# Designing a minibinder for a HicA family toxin

The surface this binder covers is a stretch of β-sheet with neighboring loops and a helix, on a HicA family toxin from a type II toxin-antitoxin system. Every structure and binding outcome here is computed, not measured.

Target: MRFRGLYRRDGSKCLTRKFPVDAPRSRVIKALEILGFRLVREREHIAMVRENADGSKTPLTMPGHPKIKSSTLRTICTKAGISRDDFLRAYNQT

Starting binder, 66 residues: DRKIKKLLNALDIFLFMYNNYGFASTASQIRAILIDDLGDDDDEEDREIIRLFDEIVERIIKAKAQ

This is the structural model for those sequences.
């Protein structure tokens, strides 16, 4: 049992701090939209951009597969400066 | 050649982000996606595809800096 501070949308306690396995693409996009990203391109790859309060912009790209690997989610979050906890909190609201 | 198609798709999204937003930093994310899309074979063709991606990205960035 790792970190125990995460909860599902229904209030049940999440027993793991791991990125989801084979996450549905639409659910990942919705989670990233909760975190402030806007979809700017959806083809073979998905591109999103977040406009930050200081006027800077944060880019994000991911594969356009129907399911997104957990390793891909980890890389996306690392490169976009998204903490694991923030992503999982947003993901569990979708 | 399906691997060349994957390379072209990776370059296409890099150019889109670079041309529209000035993001050169997306290259590392796109590179990781390309490696994953090529699969687990770790053969010479896969390594050449990645080398071409890196070279072309570098040349694009240099050309735009002028």
């Amino acid at each position: 049992m790792r970190f125990r501070g995460l909860y599902r949308r229904d209030g049940s306690k999440c027993l793991t701090r791991k990125f989801p396995v084979d996450a549905p693409r639409s659910r990942v996009i919705k989670a990233l939209e909760i975190l402030g990203f806007r979809l700017v391109r959806e083809r073979e790859h998905i591109a999103m951009v977040r406009e930050n309060a200081d006027g800077s912009k944060t880019p994000l790209t991911m594969p356009g597969h129907p399911k997104i690997k957990s390793s891909t989610l980890r890389t996306i979050c690392t490169k976009a400066g998204i903490s694991r906890d923030d992503f999982l909190r947003a993901y569990n609201q979708t | 050649d399906r691997k060349i198609k994957k390379l072209l798709n990776a370059l296409d999204i890099f150019l889109f982000m670079y041309n529209n937003y000035g993001f050169a930093s997306t290259a590392s994310q796109i590179r990781a996606i390309l490696i994953d899309d090529l699969g687990d074979d770790d053969d010479e063709e896969d390594r050449e595809i990645i080398r071409l991606f890196d070279e072309i990205v570098e040349r694009i960035i240099k050309a735009k800096a002028q």

Each round changes the best design so far, called the reference. Changed residues always belong to the binder, and their contact partners to the target.

## Round 1: p.Ala32Phe, p.Glu58Lys

Ala32 in helix 2 grazes the target's Thr75, while Glu58 in helix 3 has no steady partner. The prediction for this pair: no change in binding. Phe32 rests against Thr75, apparently too small a gain to matter, so the reference stays.

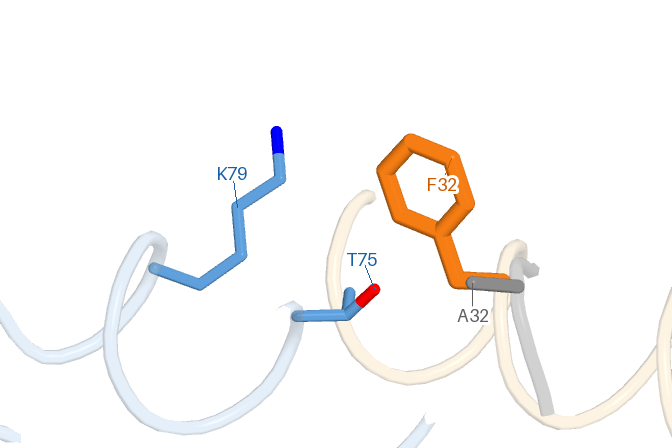
p.Ala32Phe near Thr75 and Lys79, with the old side chain gray, the new one orange and target residues blue. Dashes in these pictures mark polar contacts in a single prediction; the text counts only contacts that most of the models share.

## Round 2: p.Ala32Phe, p.Asp36Glu

The same change at Ala32 now accompanies a longer acid at Asp36, which sits one turn along and forms a salt bridge with Lys69. This combination makes predicted binding stronger.

Phe32 now covers Thr72, Thr75 and Lys79, and Glu36 keeps the bridge while hydrogen bonding to Thr72. The extra reach probably helps both settle against the target helix. Both carry forward.

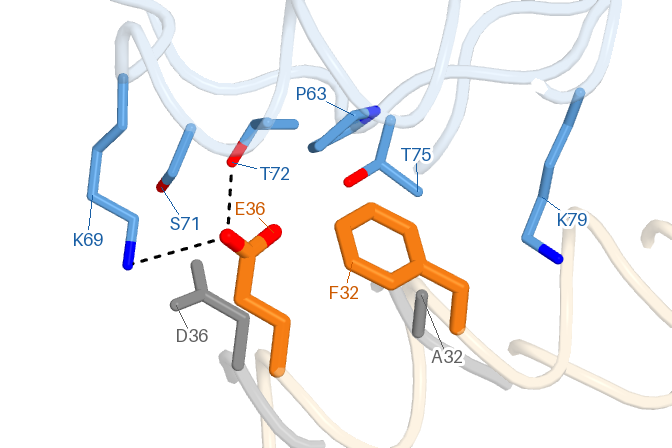
p.Asp36Glu and p.Ala32Phe near target Lys69, Thr72, Thr75 and Lys79.

## Round 3: p.Phe16Trp, p.Phe23Thr

Phe16 in helix 1 lies on Val40 and Arg41, and loop residue Phe23 covers Val49, Lys57 and Pro59. In this binder, the pair reduces predicted binding. Trp16 keeps both partners, but Thr23 reaches only Pro59, and three other binder residues lose contacts. Poorer hydrophobic coverage may explain it.

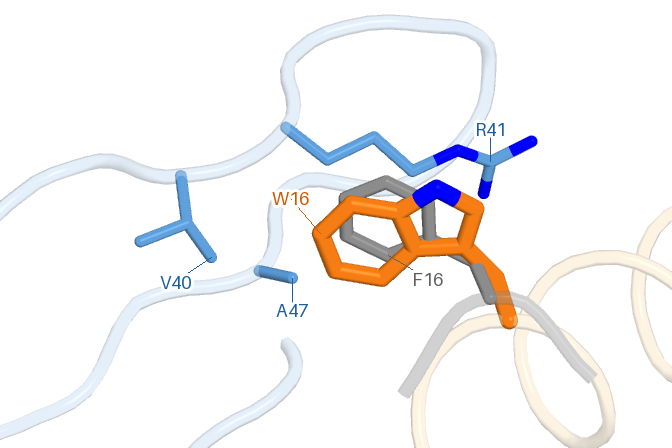
p.Phe16Trp near target Val40, Arg41 and Ala47.

## Round 4: p.Phe16Trp, p.Phe32Leu

Phe16 sits on Val40 and Arg41, and Phe32 on the target helix. The modelled result: a far worse binder. No reliable bound arrangement emerges, so contacts cannot explain the drop.

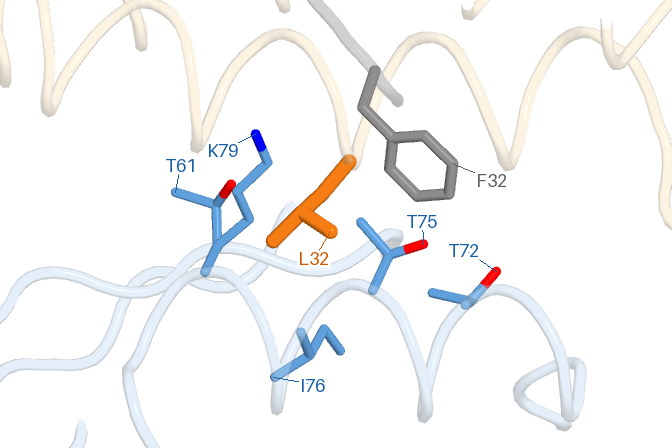
p.Phe32Leu near target Thr72, Thr75 and Lys79.

## Round 5: p.Ile13Leu

Ile13 in helix 1 nestles against Arg41, His45 and Thr61. Leucine makes computed binding stronger and joins the reference. Its partners are the same, while binder Asp12 gains a salt bridge to Arg43. Moving the branch away from the backbone plausibly suits both the helix and the local fit.

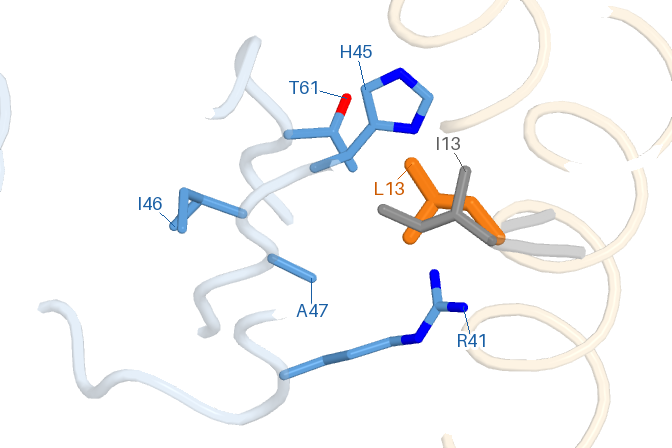
p.Ile13Leu near target Arg41, His45 and Thr61.

## Round 6: p.Asn9Lys, p.Ser25Ala, p.Thr26Phe, p.Ser28Trp

Asn9 in helix 1 touches Glu44. In helix 2, Ser25 brushes Pro59, Thr26 rests on it, and Ser28 hydrogen bonds to Lys79. Here, the changes sharply reduce predicted binding.

Lys9 keeps Glu44, Ala25 loses contact, Phe26 spreads over Pro59 to Thr61, and Trp28 meets Lys79 without the hydrogen bond. Binder Leu13 and Phe16 each lose a partner, suggesting the added bulk displaces helix 1.

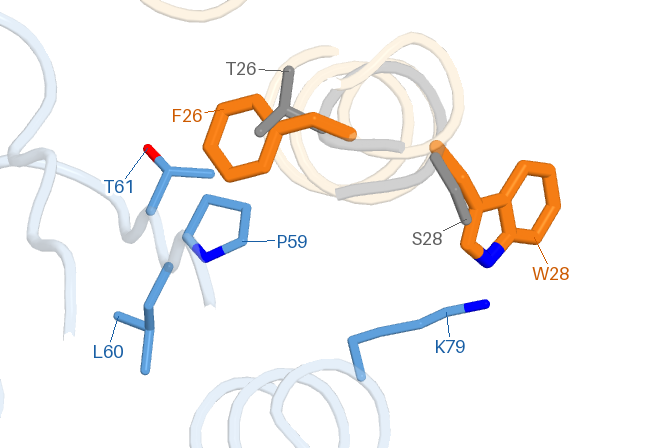
p.Ser28Trp and p.Thr26Phe near target Pro59, Leu60, Thr61 and Lys79.

## Round 7: p.Phe32Leu, p.Glu36Tyr

Phe32 covers Thr72, Thr75 and Lys79, and Glu36 hydrogen bonds to Thr72. The prediction: a worse binder. Leu32 only skims Thr75 and Lys79, while Tyr36 shifts to Pro63, His65 and Lys69. The hold on the target helix probably loosens.

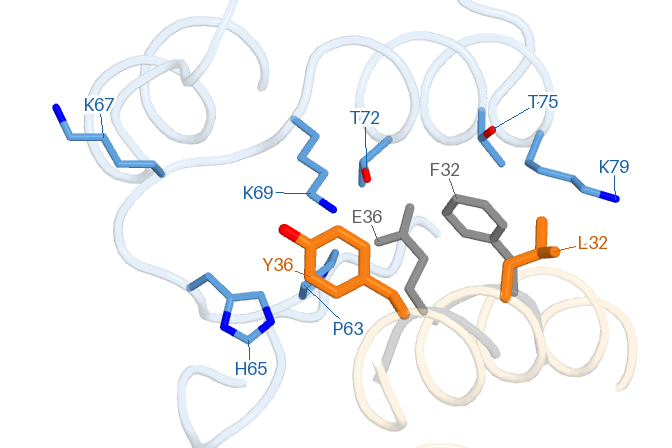
p.Glu36Tyr and p.Phe32Leu near target His65, Lys69, Thr72 and Thr75.

## Round 8: p.Asn9Arg, p.Ile33Leu, p.Asp40Gly, p.Asp41Glu

Asn9 touches Glu44, and Ile33 in helix 2 sits among His45, Thr61, Met62 and Pro63. Loop residues Asp40 and Asp41 have no lasting contacts. The set makes predicted binding stronger, and all four changes carry forward.

The partners stay the same, leaving the gain unexplained. Arginine's charge near Glu44, leucine's shape or a more flexible loop could each contribute.

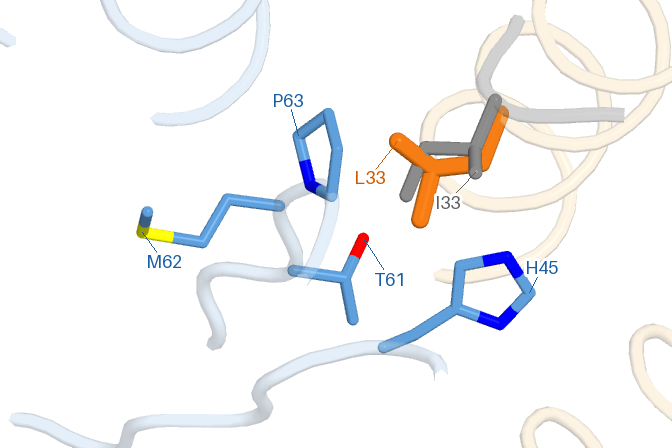
p.Ile33Leu near target His45, Thr61, Met62 and Pro63.

## Round 9: p.Asn20Glu, p.Tyr21Phe, p.Glu36Asp, p.Arg47Lys

Tyr21 in helix 1 covers Val40 and Val49, and Glu36 bonds to Thr72. Asn20 (helix 1) and Arg47 (helix 3) lack steady partners. In this binder, the changes reduce modelled binding.

Phe21 keeps both valines. Asp36 engages His65 and Lys69 but gives up Thr72, a plausible cost of the shorter acid, though the other changes may share responsibility.

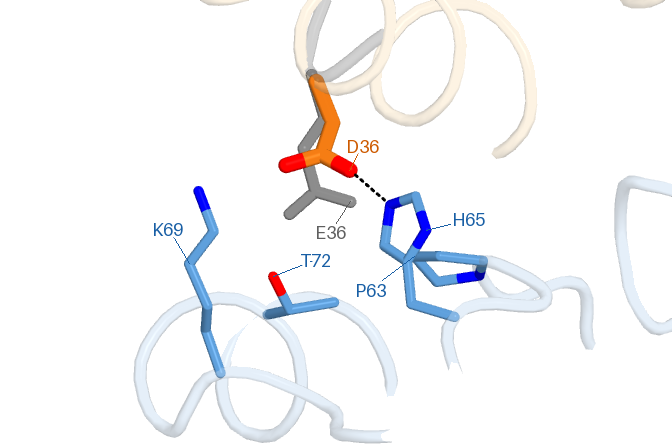
p.Glu36Asp near target His65, Lys69 and Thr72.

## Round 10: p.Tyr21Phe, p.Phe23Leu

Tyr21 lies on the two valines, and Phe23 on Val49, Lys57 and Pro59. The computed result: essentially no change in binding. Both replacements keep those partners, so other sizable hydrophobic side chains seem adequate here. Neither is adopted.

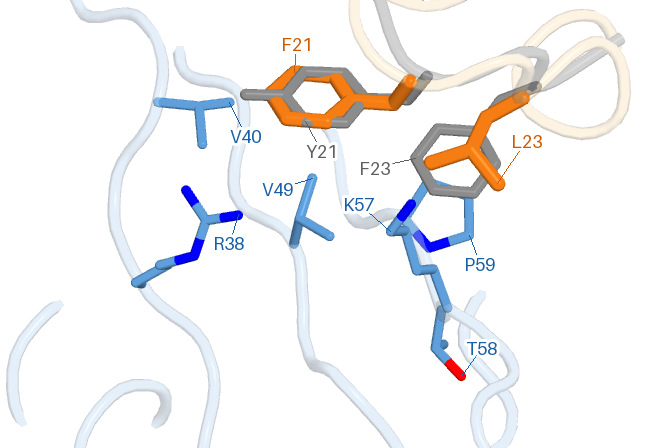
p.Phe23Leu and p.Tyr21Phe near target Val40, Val49, Lys57 and Pro59.

## Round 11: p.Arg9Asn, p.Leu13Glu, p.Met17Trp, p.Tyr21Leu

Along helix 1, Arg9 touches Glu44; Leu13 meets Arg41, His45 and Thr61; Met17 covers Ala47 and Pro59; and Tyr21 covers the valines. These changes leave predicted binding about the same.

Asn9 keeps Glu44, Glu13 hydrogen bonds to His45 and Thr61, and Trp17 adds Leu60. However, Leu21 hardly reaches Val40, and binder Gln29 loses a hydrogen bond. Gains and losses may cancel, and the reference stands.

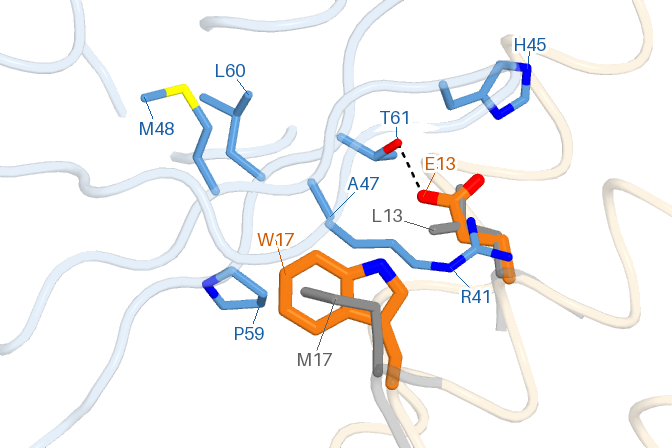
p.Met17Trp and p.Leu13Glu near target His45, Ala47, Pro59 and Thr61.

## Round 12: p.Leu13Lys, p.Phe16Val, p.Ser28Leu, p.Leu33Pro

Leu13 and Leu33 share His45 and Thr61, Phe16 covers Val40 and Arg41, and Ser28 bonds to Lys79. Together, the changes greatly reduce predicted binding, and no trustworthy complex results. Proline may disrupt helix 2 and lysine may repel Arg41, but there are no contacts to check this against.

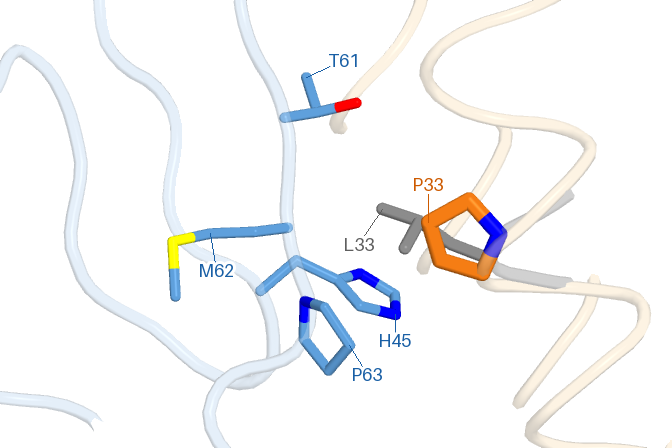
p.Leu33Pro, overlaid on the reference's pose, near target His45, Thr61, Met62 and Pro63.

## Round 13: p.Arg9Asn, p.Leu33Val

Arg9 leans on Glu44, and Leu33 on His45 and Thr61 to Pro63. The prediction: a worse binder. Asn9 only brushes Glu44 and His45, Val33 keeps its partners, and binder Leu13 loses Thr61. Since round 11 tolerates Asn9, the smaller valine is the likelier cause, though it is not tested alone.

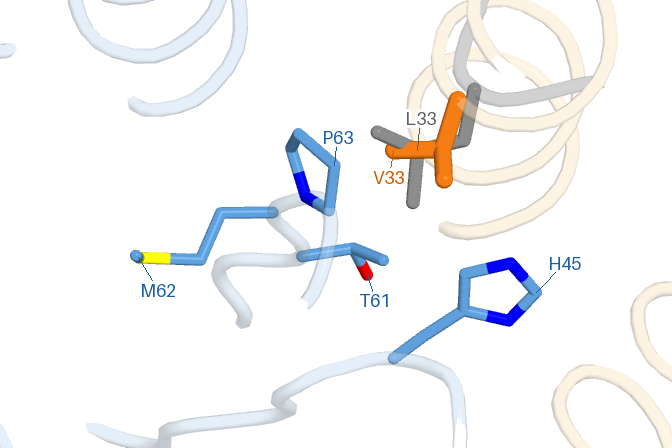
p.Leu33Val near target His45, Thr61, Met62 and Pro63.

## Round 14: p.Gln29Trp, p.Asp37Arg

In helix 2, Gln29 hydrogen bonds to the backbone of Pro59 and Thr61 and to Thr61's side chain, while Asp37 bonds to His45. The pair makes modelled binding much weaker.

Trp29 gains Ile76 and Ala80 but loses both bonds to Thr61, and Arg37 keeps His45. Three helix 1 residues also lose partners. Extra bulk apparently cannot replace well-placed hydrogen bonds, and the charge reversal may add to the cost.

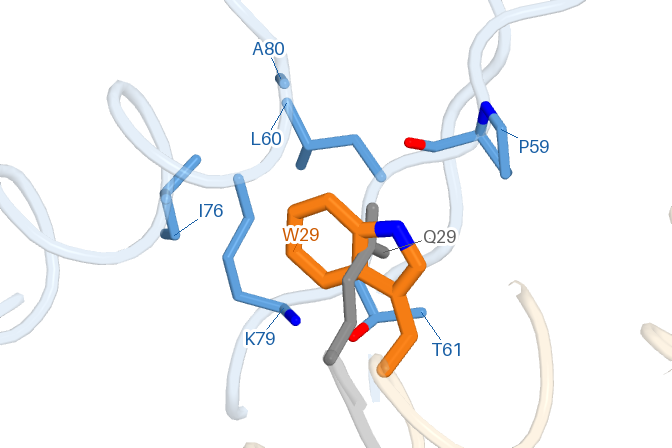
p.Gln29Trp near target Pro59, Thr61, Ile76 and Ala80.

## Round 15: p.Tyr21Phe

Tyr21, on Val40 and Val49, loses only its hydroxyl. In this binder, that does not appreciably alter predicted binding. Phe21 covers both valines, suggesting the ring does the work. The reference keeps tyrosine.

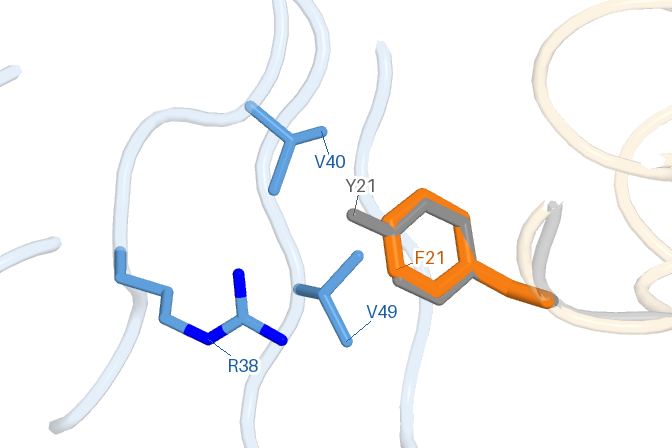
p.Tyr21Phe near target Arg38, Val40 and Val49.

## Round 16: p.Tyr21Arg, p.Asp37Ser

Tyr21 covers the valines, and Asp37 bonds to His45. The computed result: a far worse binder. Arg21 keeps Val40 but leaves Val49 and approaches the target's Arg38, while Ser37 has no steady partner. Charge repulsion and the lost hydrogen bond may both contribute.

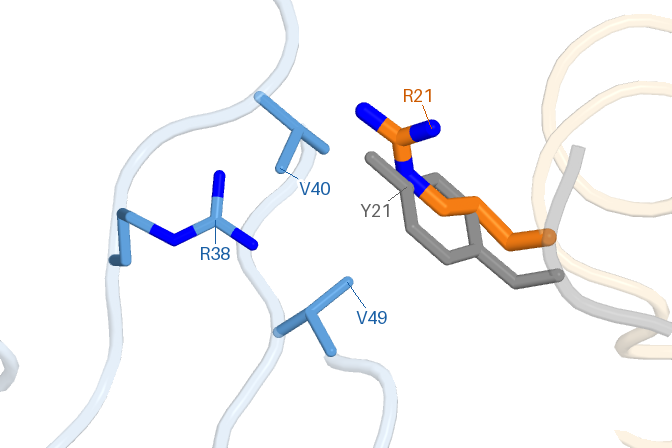
p.Tyr21Arg near target Arg38, Val40 and Val49.

## Round 17: p.Leu13Asp, p.Gln29Asn, p.Phe32Ala, p.Leu33Ile

Leu13, Gln29 and Leu33 converge on Thr61, while Phe32 covers the target helix. These changes make predicted binding weaker.

Asp13 forms a salt bridge with Arg41 and bonds to His45 but loses Thr61. Asn29 keeps only its hydrogen bond to Thr61's backbone, Ala32 grazes Thr75, and Ile33 keeps its partners. Shorter reach probably outweighs the new polar contacts.

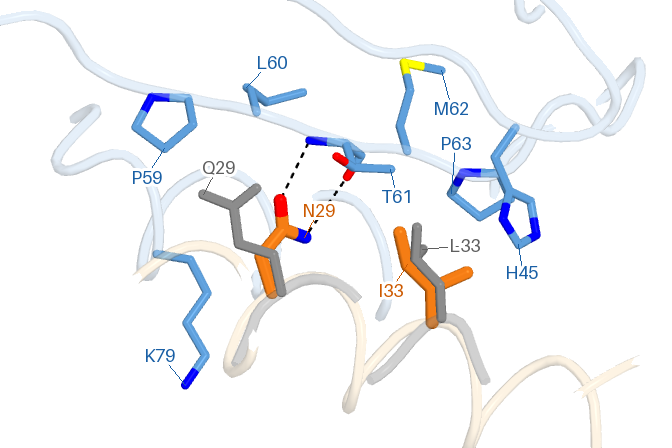
p.Gln29Asn and p.Leu33Ile near target His45, Pro59, Thr61 and Lys79.

## The final design and what this target wants

The best design is the round 8 reference, predicted to bind far better than the start, with a confidently modelled interface. It carries p.Asn9Arg, p.Ile13Leu, p.Ala32Phe, p.Ile33Leu, p.Asp36Glu, p.Asp40Gly and p.Asp41Glu.

Final binder: DRKIKKLLRALDLFLFMYNNYGFASTASQIRFLLIEDLGGEDDEEDREIIRLFDEIVERIIKAKAQ

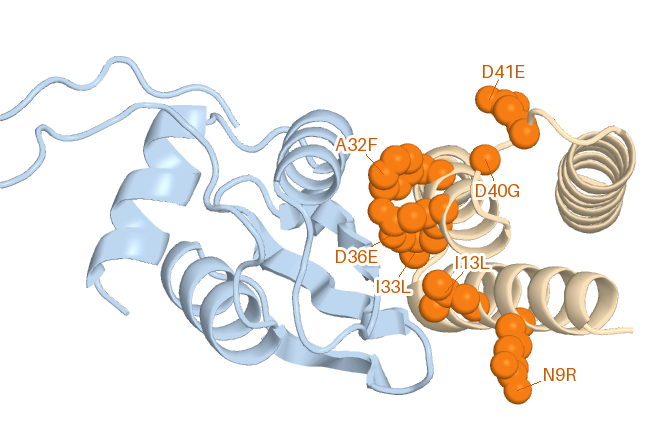
The final complex, with the target pale blue, the binder pale orange and side chains that differ from the start as orange spheres.

The predictions favor leucines at binder positions 13 and 33 around the target's His45 and Thr61, although Glu13 is tolerated in one combination. Beside them, they favor Gln29 bonding to the target's strand backbone and Asp37 bonding to His45. Phe32 and Glu36 together hold the target helix. Across the sheet, the favored binder presents Phe16, Met17, an aromatic ring at 21, and phenylalanine or leucine at 23.

The warnings all come from combined changes, so they are tentative. The predictions disfavor large rings at binder positions 26, 28 and 29, tryptophan at 16, small side chains at 23, smaller replacements at 32 and 33, proline in helix 2, and positive charges at 13 or 21, close to the target's arginines.